User: A tyrosine on a helix of eukaryotic translation initiation factor 3 subunit K meets four side chains of a 90-residue minibinder. What surrounds it?

Target: MICKIPKRNRPSVGGAFTGASLEVFHVMDRKTVIKSKLQGIESYNPEHITALEEHLSWQIINNDYDFEANLALLRLYQFYPERFNAECARLVLLKAIISMSHSDFTLCKYLIHLEHLSEEPLSQVVELGFLLETCRFSEFWTKIKENPKVFSAIPGFRESVCRFIVQIISQTYQRISKPLLMSFLDMSENDLKQFIKQFEWSEITDHHNQLILINNHEENIKSIQIRERVNFDSITSMSGAFRPSKSDFFIKTNIQS

Starting binder: MLRAFQLLDKAVKDFLAFKKAMEDDSVSKKEKKKHLKIFLKRAKNILKQLEKILKSVDSEEDKKIVRFQKDQVEEIMDLAEEVYEEAMSS

In silico complex, binder last:
């Protein structure tokens, strides 16, 4: 626990500077340096590309998310297309997926040229995003298992996706069959049992069916949520997953250019 | 062509500020609507400036680049409306 910012230097309290103060100073120094690369004319300097790519690696290792910096990297790839790095672009897209922000993911896709998005490795990430945005969760896990390195590349990816699925299920269902929920979360029965405890969901055993009762708030809160979420597109948009009605943006942009 | 890229960069930065306002629970729904109106007005002005650049560039390659940037601003405007609708429904 070394995140405390000192109000004063060490000597004012008996000459000790805490380790938390040093760690916070290093984090602020990194963020300050990166922010300076995003200001004014400096944001177009191609020499910053390497630093922004290294900052992306730091975000992955430290489970941190700096969307503004990642967008700056994508904009520099547009301005200096010979510097385009597909692996870094893949990681930017995956971090945006993990953030569960539809607008983050969509904006990133808009800033990447279609010729790159249509080729591996980015086409795989775009497909994964599409499956998640359209709530095709079983198909999503199948694609992940066909490309297992996606899990190993970004810490917390599975956990973030499962949290999103839970959010969608809590907005869509009052009850869901246990086998279906296991399929959506790609979990064994034992793992599911542990996982749903944190949401206070209950197992209900109908003589003929195994169900999970979704523990929602009060009836009034649920009624309000249902009215605003009965529209499937609205539910998808609210969750940060987006079914791109503008998916031909890539096609139109490529054709017109 | 630096000018056209600067205009796109401005649209992206304006969108990020707009998105931050939509995610701020302390901003009233009335004020959020005002933020959308202001953003769209600024984005339309950016499109007008990009159109002027498109008419002034000579090479077909440069015209393709500016058209691409115009399309990106138009898509960002559509995205802003989607973000607004999401914020108003929560």
């Amino acid at each position: 626990m070394i995140c405390k910012i000192p109000k004063r230097n060490r000597p004012s309290v008996g000459g000790a500077f805490t380790g938390a103060s040093l760690e916070v100073f290093h984090v602020m120094d990194r963020k300050t340096v990166i922010k300076s690369k995003l200001q004014g004319i400096e944001s177009y300097n191609p020499e910053h590309i390497t630093a922004l790519e290294e900052h992306l690696s730091w975000q992955i290792i430290n489970n941190d998310y700096d969307f503004e910096a990642n967008l700056a990297l994508l904009r520099l790839y547009q301005f200096y297309p010979e510097r385009f790095n597909a692996e870094c672009a893949r990681l930017v897209l995956l971090k945006a997926i993990i953030s569960m922000s539809h607008s983050d993911f969509t904006l990133c896709k808009y800033l990447i040229h279609l010729e790159h998005l249509s080729e591996e490795p980015l086409s795989q990430v775009v497909e994964l995003g599409f499956l998640l945005e359209t709530c095709r969760f079983s198909e999503f896990w199948t694609k992940i298992k066909e490309n297992p390195k996606v899990f190993s590349a970004i810490p917390g990816f599975r956990e973030s996706v499962c949290r999103f699925i839970v959010q969608i299920i809590s907005q869509t269902y009052q009850r869901i069959s246990k086998p279906l929920l296991m399929s959506f979360l790609d979990m064994s029965e034992n793992d599911l049992k542990q996982f749903i405890k944190q949401f206070e969901w209950s197992e209900i055993t109908d003589h003929h069916n195994q169900l999970i009762l979704i523990n929602n708030h009060e009836e009034n809160i649920k009624s309000i949520q249902i009215r605003e979420r009965v529209n499937f597109d609205s539910i998808t948009s609210m969750s940060g997953a987006f079914r791109p009605s503008k998916s031909d943006f890539f096609i139109k942009t490529n054709i017109q250019s | 062509m630096l000018r056209a890229f600067q205009l796109l960069d401005k649209a992206v930065k304006d969108f990020l500020a707009f998105k931050k306002a939509m995610e701020d629970d302390s901003v009233s729904k009335k004020e959020k609507k005002k933020h959308l109106k202001i953003f769209l007005k600024r984005a339309k002005n950016i499109l007008k400036q990009l159109e002027k650049i498109l008419k002034s560039v000579d090479s077909e390659e440069d015209k393709k680049i500016v058209r691409f940037q115009k399309d990106q601003v138009e898509e960002i405007m559509d995205l802003a409306e989607e973000v607004y609708e999401e914020a108003m429904s929560s």

Reply: That is target Y44, which lies against binder helix 1, as do target F67, L71, R75 and F79. Binder helix 3 covers target S103, T106, L107 and Y110. The structures and binding effects here are computed, so they are plausible estimates rather than measurements. Each design is built on the best so far, the incumbent, and compared with it.

User: What does S to A at position 89 do? This helix 3 serine has no consistent target contact.

Reply: The substitution is predicted to be harmless. The pose shifts, but alanine finds no partner either, and the start remains the incumbent.

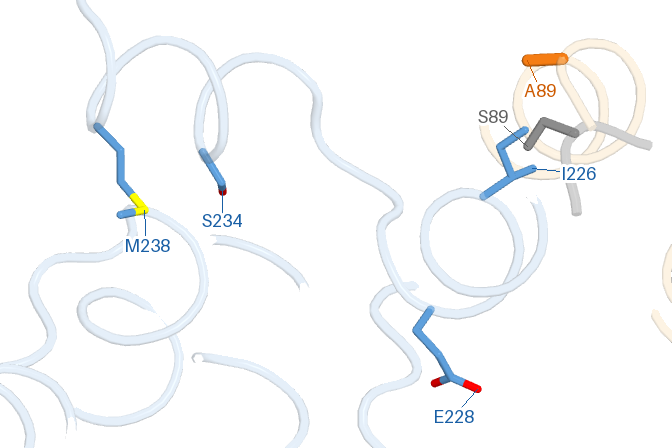
S to A at position 89, with the old side chain gray, the new one orange, and target I226, E228, S234 and M238 blue. Dashes in these pictures mark polar contacts in a single prediction; the text follows the consensus of the predictions, so the two can differ.

User: And L to S at position 79? The leucine, on helix 3, rests against target S103, T106 and L107.

Reply: Predicted binding is weaker. No reliable pose emerges, probably because a small polar side chain cannot cover that patch.

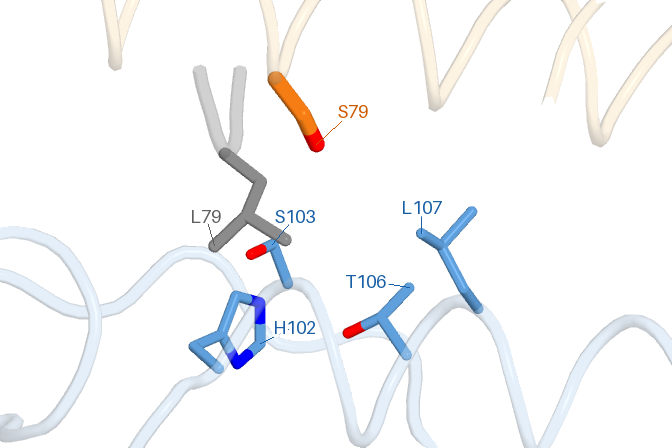
L to S at position 79, with target H102, S103, T106 and L107.

User: Binder E82, also on helix 3, grazes target H102. What about E to D at position 82?

Reply: It ranks about the same, so the glutamate stays. The binder's placement becomes uncertain, leaving the aspartate's contacts unknown.

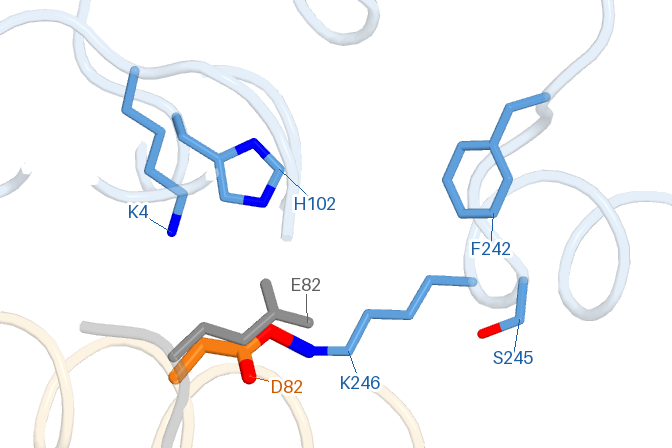
E to D at position 82, with target residues including H102, F242 and K246.

User: How does E to N at position 75 fare? This helix 3 glutamate lies against target Y110 and hydrogen-bonds to it.

Reply: The modelled interface improves greatly, and this design becomes the incumbent. N75 still touches Y110, without the hydrogen bond, and binder L8 now reaches target L111. A compact, neutral amide may suit the edge of that ring, where a charge would be costly to shield from water.

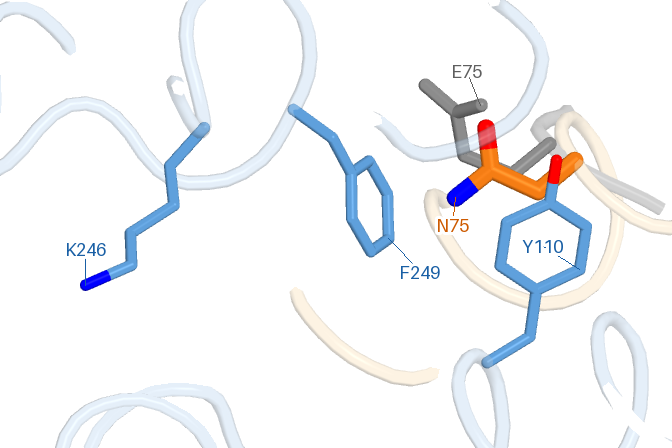
E to N at position 75, with target Y110, K246 and F249.

User: Binder L79 now touches target S103, T106, L107 and Y110. What follows from L to A at position 79?

Reply: Predicted affinity is much lower, with no dependable pose. Since alanine and serine both lose ground, leucine's nonpolar bulk probably matters.

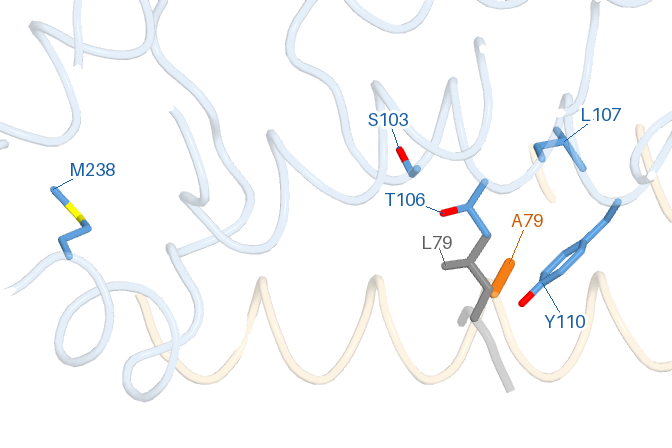
L to A at position 79, with target S103, T106, L107, Y110 and M238.

User: Take two helix 3 substitutions together, D to E at position 71 and V to M at position 83. D71 has no regular partner, and V83 only brushes target S103.

Reply: This design ranks better, and both substitutions carry forward. M83 settles against S103, while E71 stays free. In a shifted pose, binder L2, L8 and F68 gain contact with target Y44, R75 and Q78 respectively. Binder D9 stops packing against R75, and binder Q72 loses its hydrogen bond to the target Y110 backbone. Methionine's reach may help, but neither substitution is tested alone.

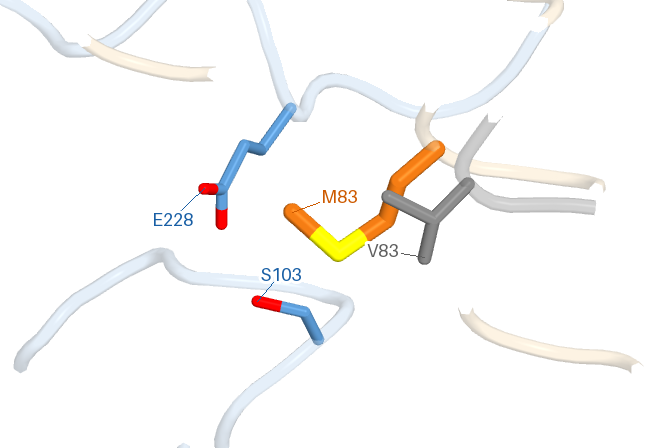
V to M at position 83, with target S103 and E228.

User: What about N to D at position 75, where the asparagine leans on target Y110?

Reply: Predicted binding is far weaker, and the binder has no convincing placement. Aspartate is nearly the same size as asparagine, which points to negative charge as the problem.

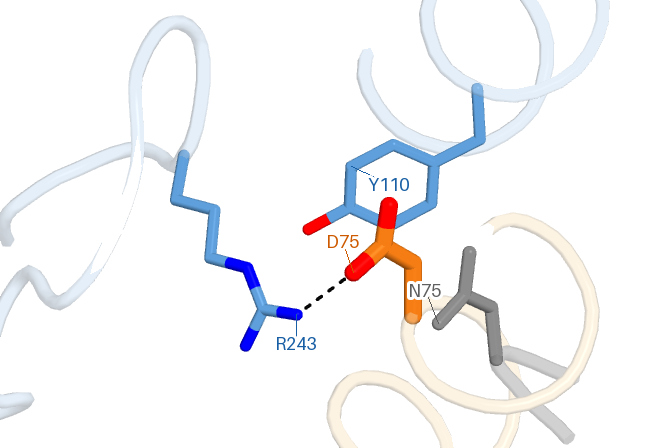
N to D at position 75, with target Y110 and R243.

User: And N to L at position 75, at that same contact with target Y110?

Reply: It ranks far worse. Leucine still meets Y110, and binder Q72 regains its hydrogen bond to that residue's backbone, so the contacts do not explain the drop. Perhaps this spot needs polarity as well as neutrality.

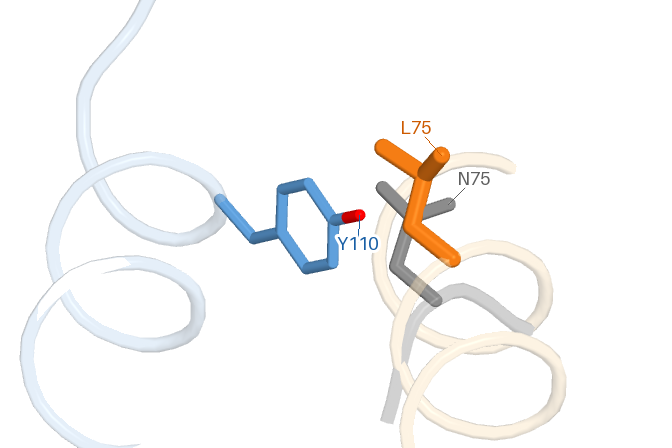
N to L at position 75, with target Y110.

User: Next door, binder I76 presses on target L107. What does I to L at position 76 do?

Reply: The modelled interface deteriorates sharply, leaving no trustworthy pose. The two side chains are equal in size but branch differently, so the fit against L107 seems to depend on shape.

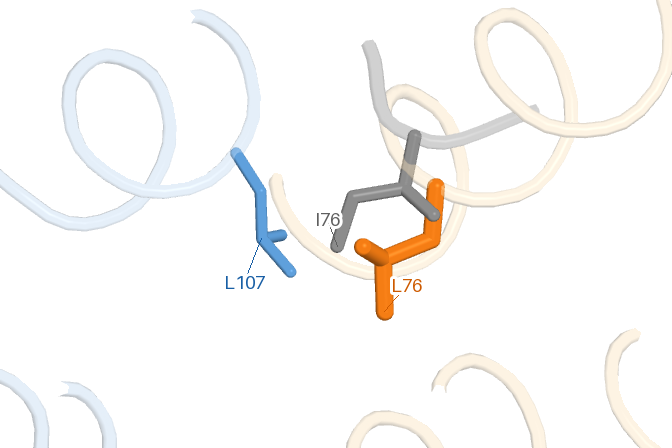
I to L at position 76, with target L107.

User: On helix 1, F5 contacts target Y44 and F79. How about F to A at position 5?

Reply: This is predicted to be very harmful. The binder cannot be placed reliably, presumably because a methyl group cannot replace a ring among those aromatic residues.

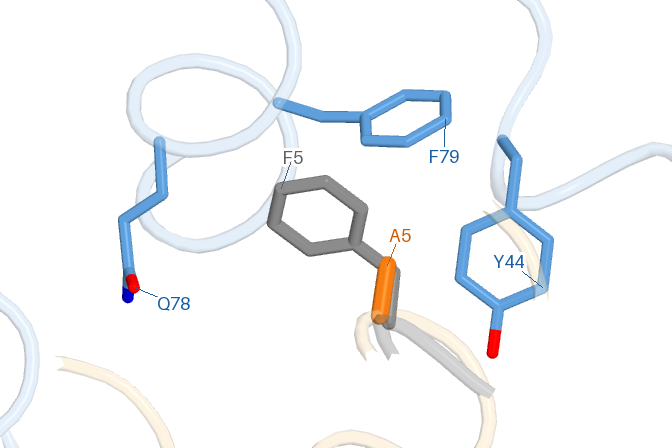
F to A at position 5, overlaid on the incumbent's pose, with target Y44, Q78 and F79.

User: What happens with L to G at position 8? That helix 1 leucine lies against target R75.

Reply: Predicted affinity is higher, making this the incumbent. G8 has no lasting contact, but the pose shifts: binder Q69 gains a hydrogen bond to target Q78, and binder F5 leaves target Y44. Glycine usually destabilizes helices, so the benefit may come from removing bulk and letting the binder settle differently.

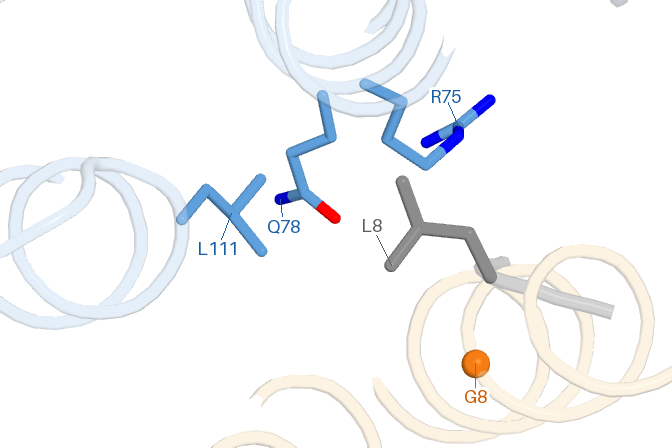
L to G at position 8, with target R75, Q78 and L111.

User: Further along helix 1, F15 sits against target L107. What about F to S at position 15?

Reply: Predicted binding is about unchanged, and the incumbent keeps F15. The pose moves and serine only skims L107, suggesting that this ring contributes little.

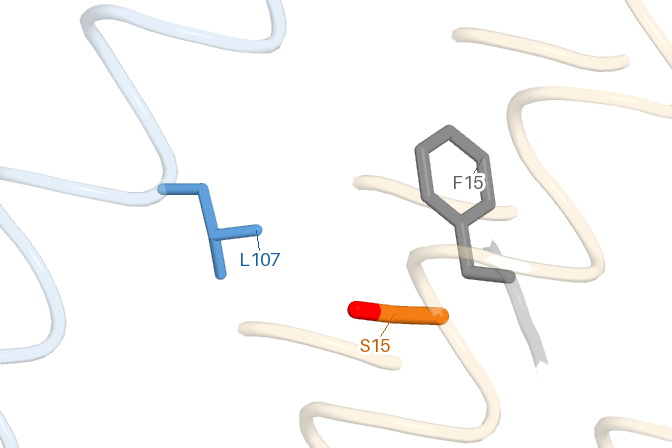
F to S at position 15, with target L107.

User: And Q to F at position 6? The glutamine, on helix 1, rests on target Y44.

Reply: The design ranks much worse and has no clear pose. A rigid ring may not fit where the flexible, polar glutamine does, even beside an aromatic partner.

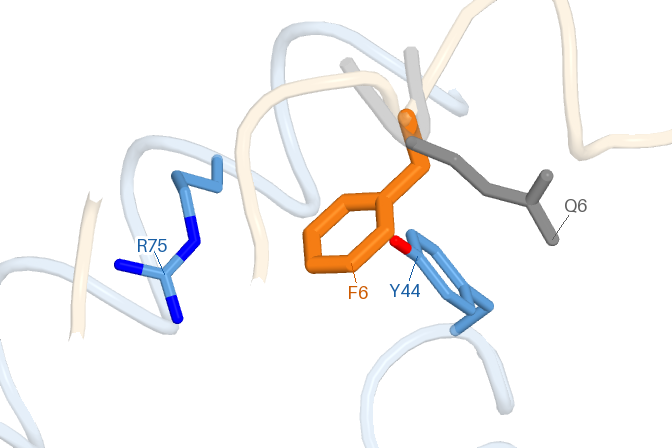
Q to F at position 6, overlaid on the incumbent's pose, with target Y44 and R75.

User: Consider M to R at position 83 with E to L at position 85, both on helix 3. M83 contacts target S103, while E85 has no stable partner.

Reply: Together they are predicted to be harmless, though neither is kept. The pose shifts, with R83 just brushing S103 and L85 still free. Close contact with S103 may be dispensable here, unless the two substitutions offset each other.

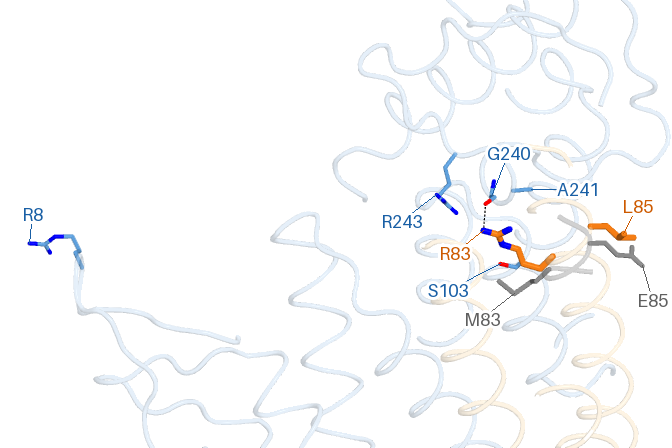
M to R at position 83 and E to L at position 85, with target residues including R8, S103 and R243.

User: Binder V12, on helix 1, lightly touches target L71, R75 and L111. What does V to Y at position 12 do?

Reply: Predicted affinity is far lower. Tyrosine packs against L71 and R75, but the pose changes and binder I76 loses target L107. The larger side chain may wedge helix 3 away from that contact.

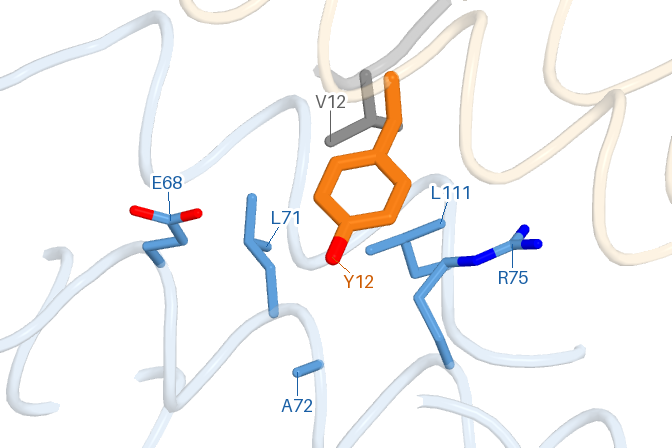
V to Y at position 12, with target E68, L71, A72, R75 and L111.

User: What about D to W at position 25 with N to F at position 75? D25 is in a loop with no persistent target contact, and N75 rests on target Y110.

Reply: The modelled interface deteriorates greatly. W25 finds no partner, while F75 touches target L107 and Y110. As the pose shifts, binder F5 trades target Q78 for Y44. A cost from phenylalanine would fit the leucine result at position 75, but the two substitutions cannot be separated.

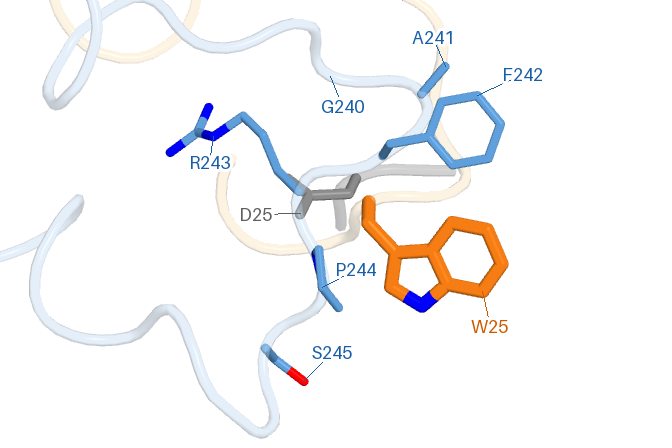
D to W at position 25, with the incumbent overlaid on the new pose and target G240 through S245 drawn.

User: Which design ranks best overall?

Reply: The one combining L to G at position 8, D to E at position 71, E to N at position 75 and V to M at position 83. It ranks far better than the start, and its interface is predicted with confidence.

Its sequence: MLRAFQLGDKAVKDFLAFKKAMEDDSVSKKEKKKHLKIFLKRAKNILKQLEKILKSVDSEEDKKIVRFQKEQVENIMDLAEEMYEEAMSS

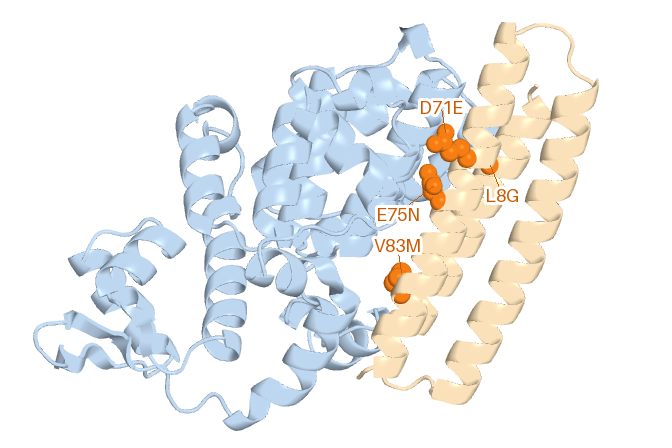
The whole final complex, with the target pale blue, the binder pale orange, and side chains that differ from the start as orange spheres.

User: So what does this target want from a binder?

Reply: The predictions favor well-fitted nonpolar side chains on two patches. One takes an aromatic ring, binder F5, against target Q78 and F79. The other takes binder I76 and L79 around target L107, where branching and bulk both appear to count. Beside the target's tyrosines, they favor neutral amides: binder Q6 at Y44 and N75 at Y110.

Polar contacts complete the modelled interface, though no substitution tests most of them directly. Binder D9 hydrogen-bonds to target Y44 and forms a salt bridge with R75, binder K19 pairs with target D104, and binder Q69 and Q72 hydrogen-bond to target Q78.

On the binder, the predictions also favor glycine over leucine at position 8 and valine over tyrosine at 12, while positions 15 and 89 look tolerant. They disfavor shrinking F5 or L79, leucine at 76, phenylalanine at 6, and acidic or bulky nonpolar side chains at 75.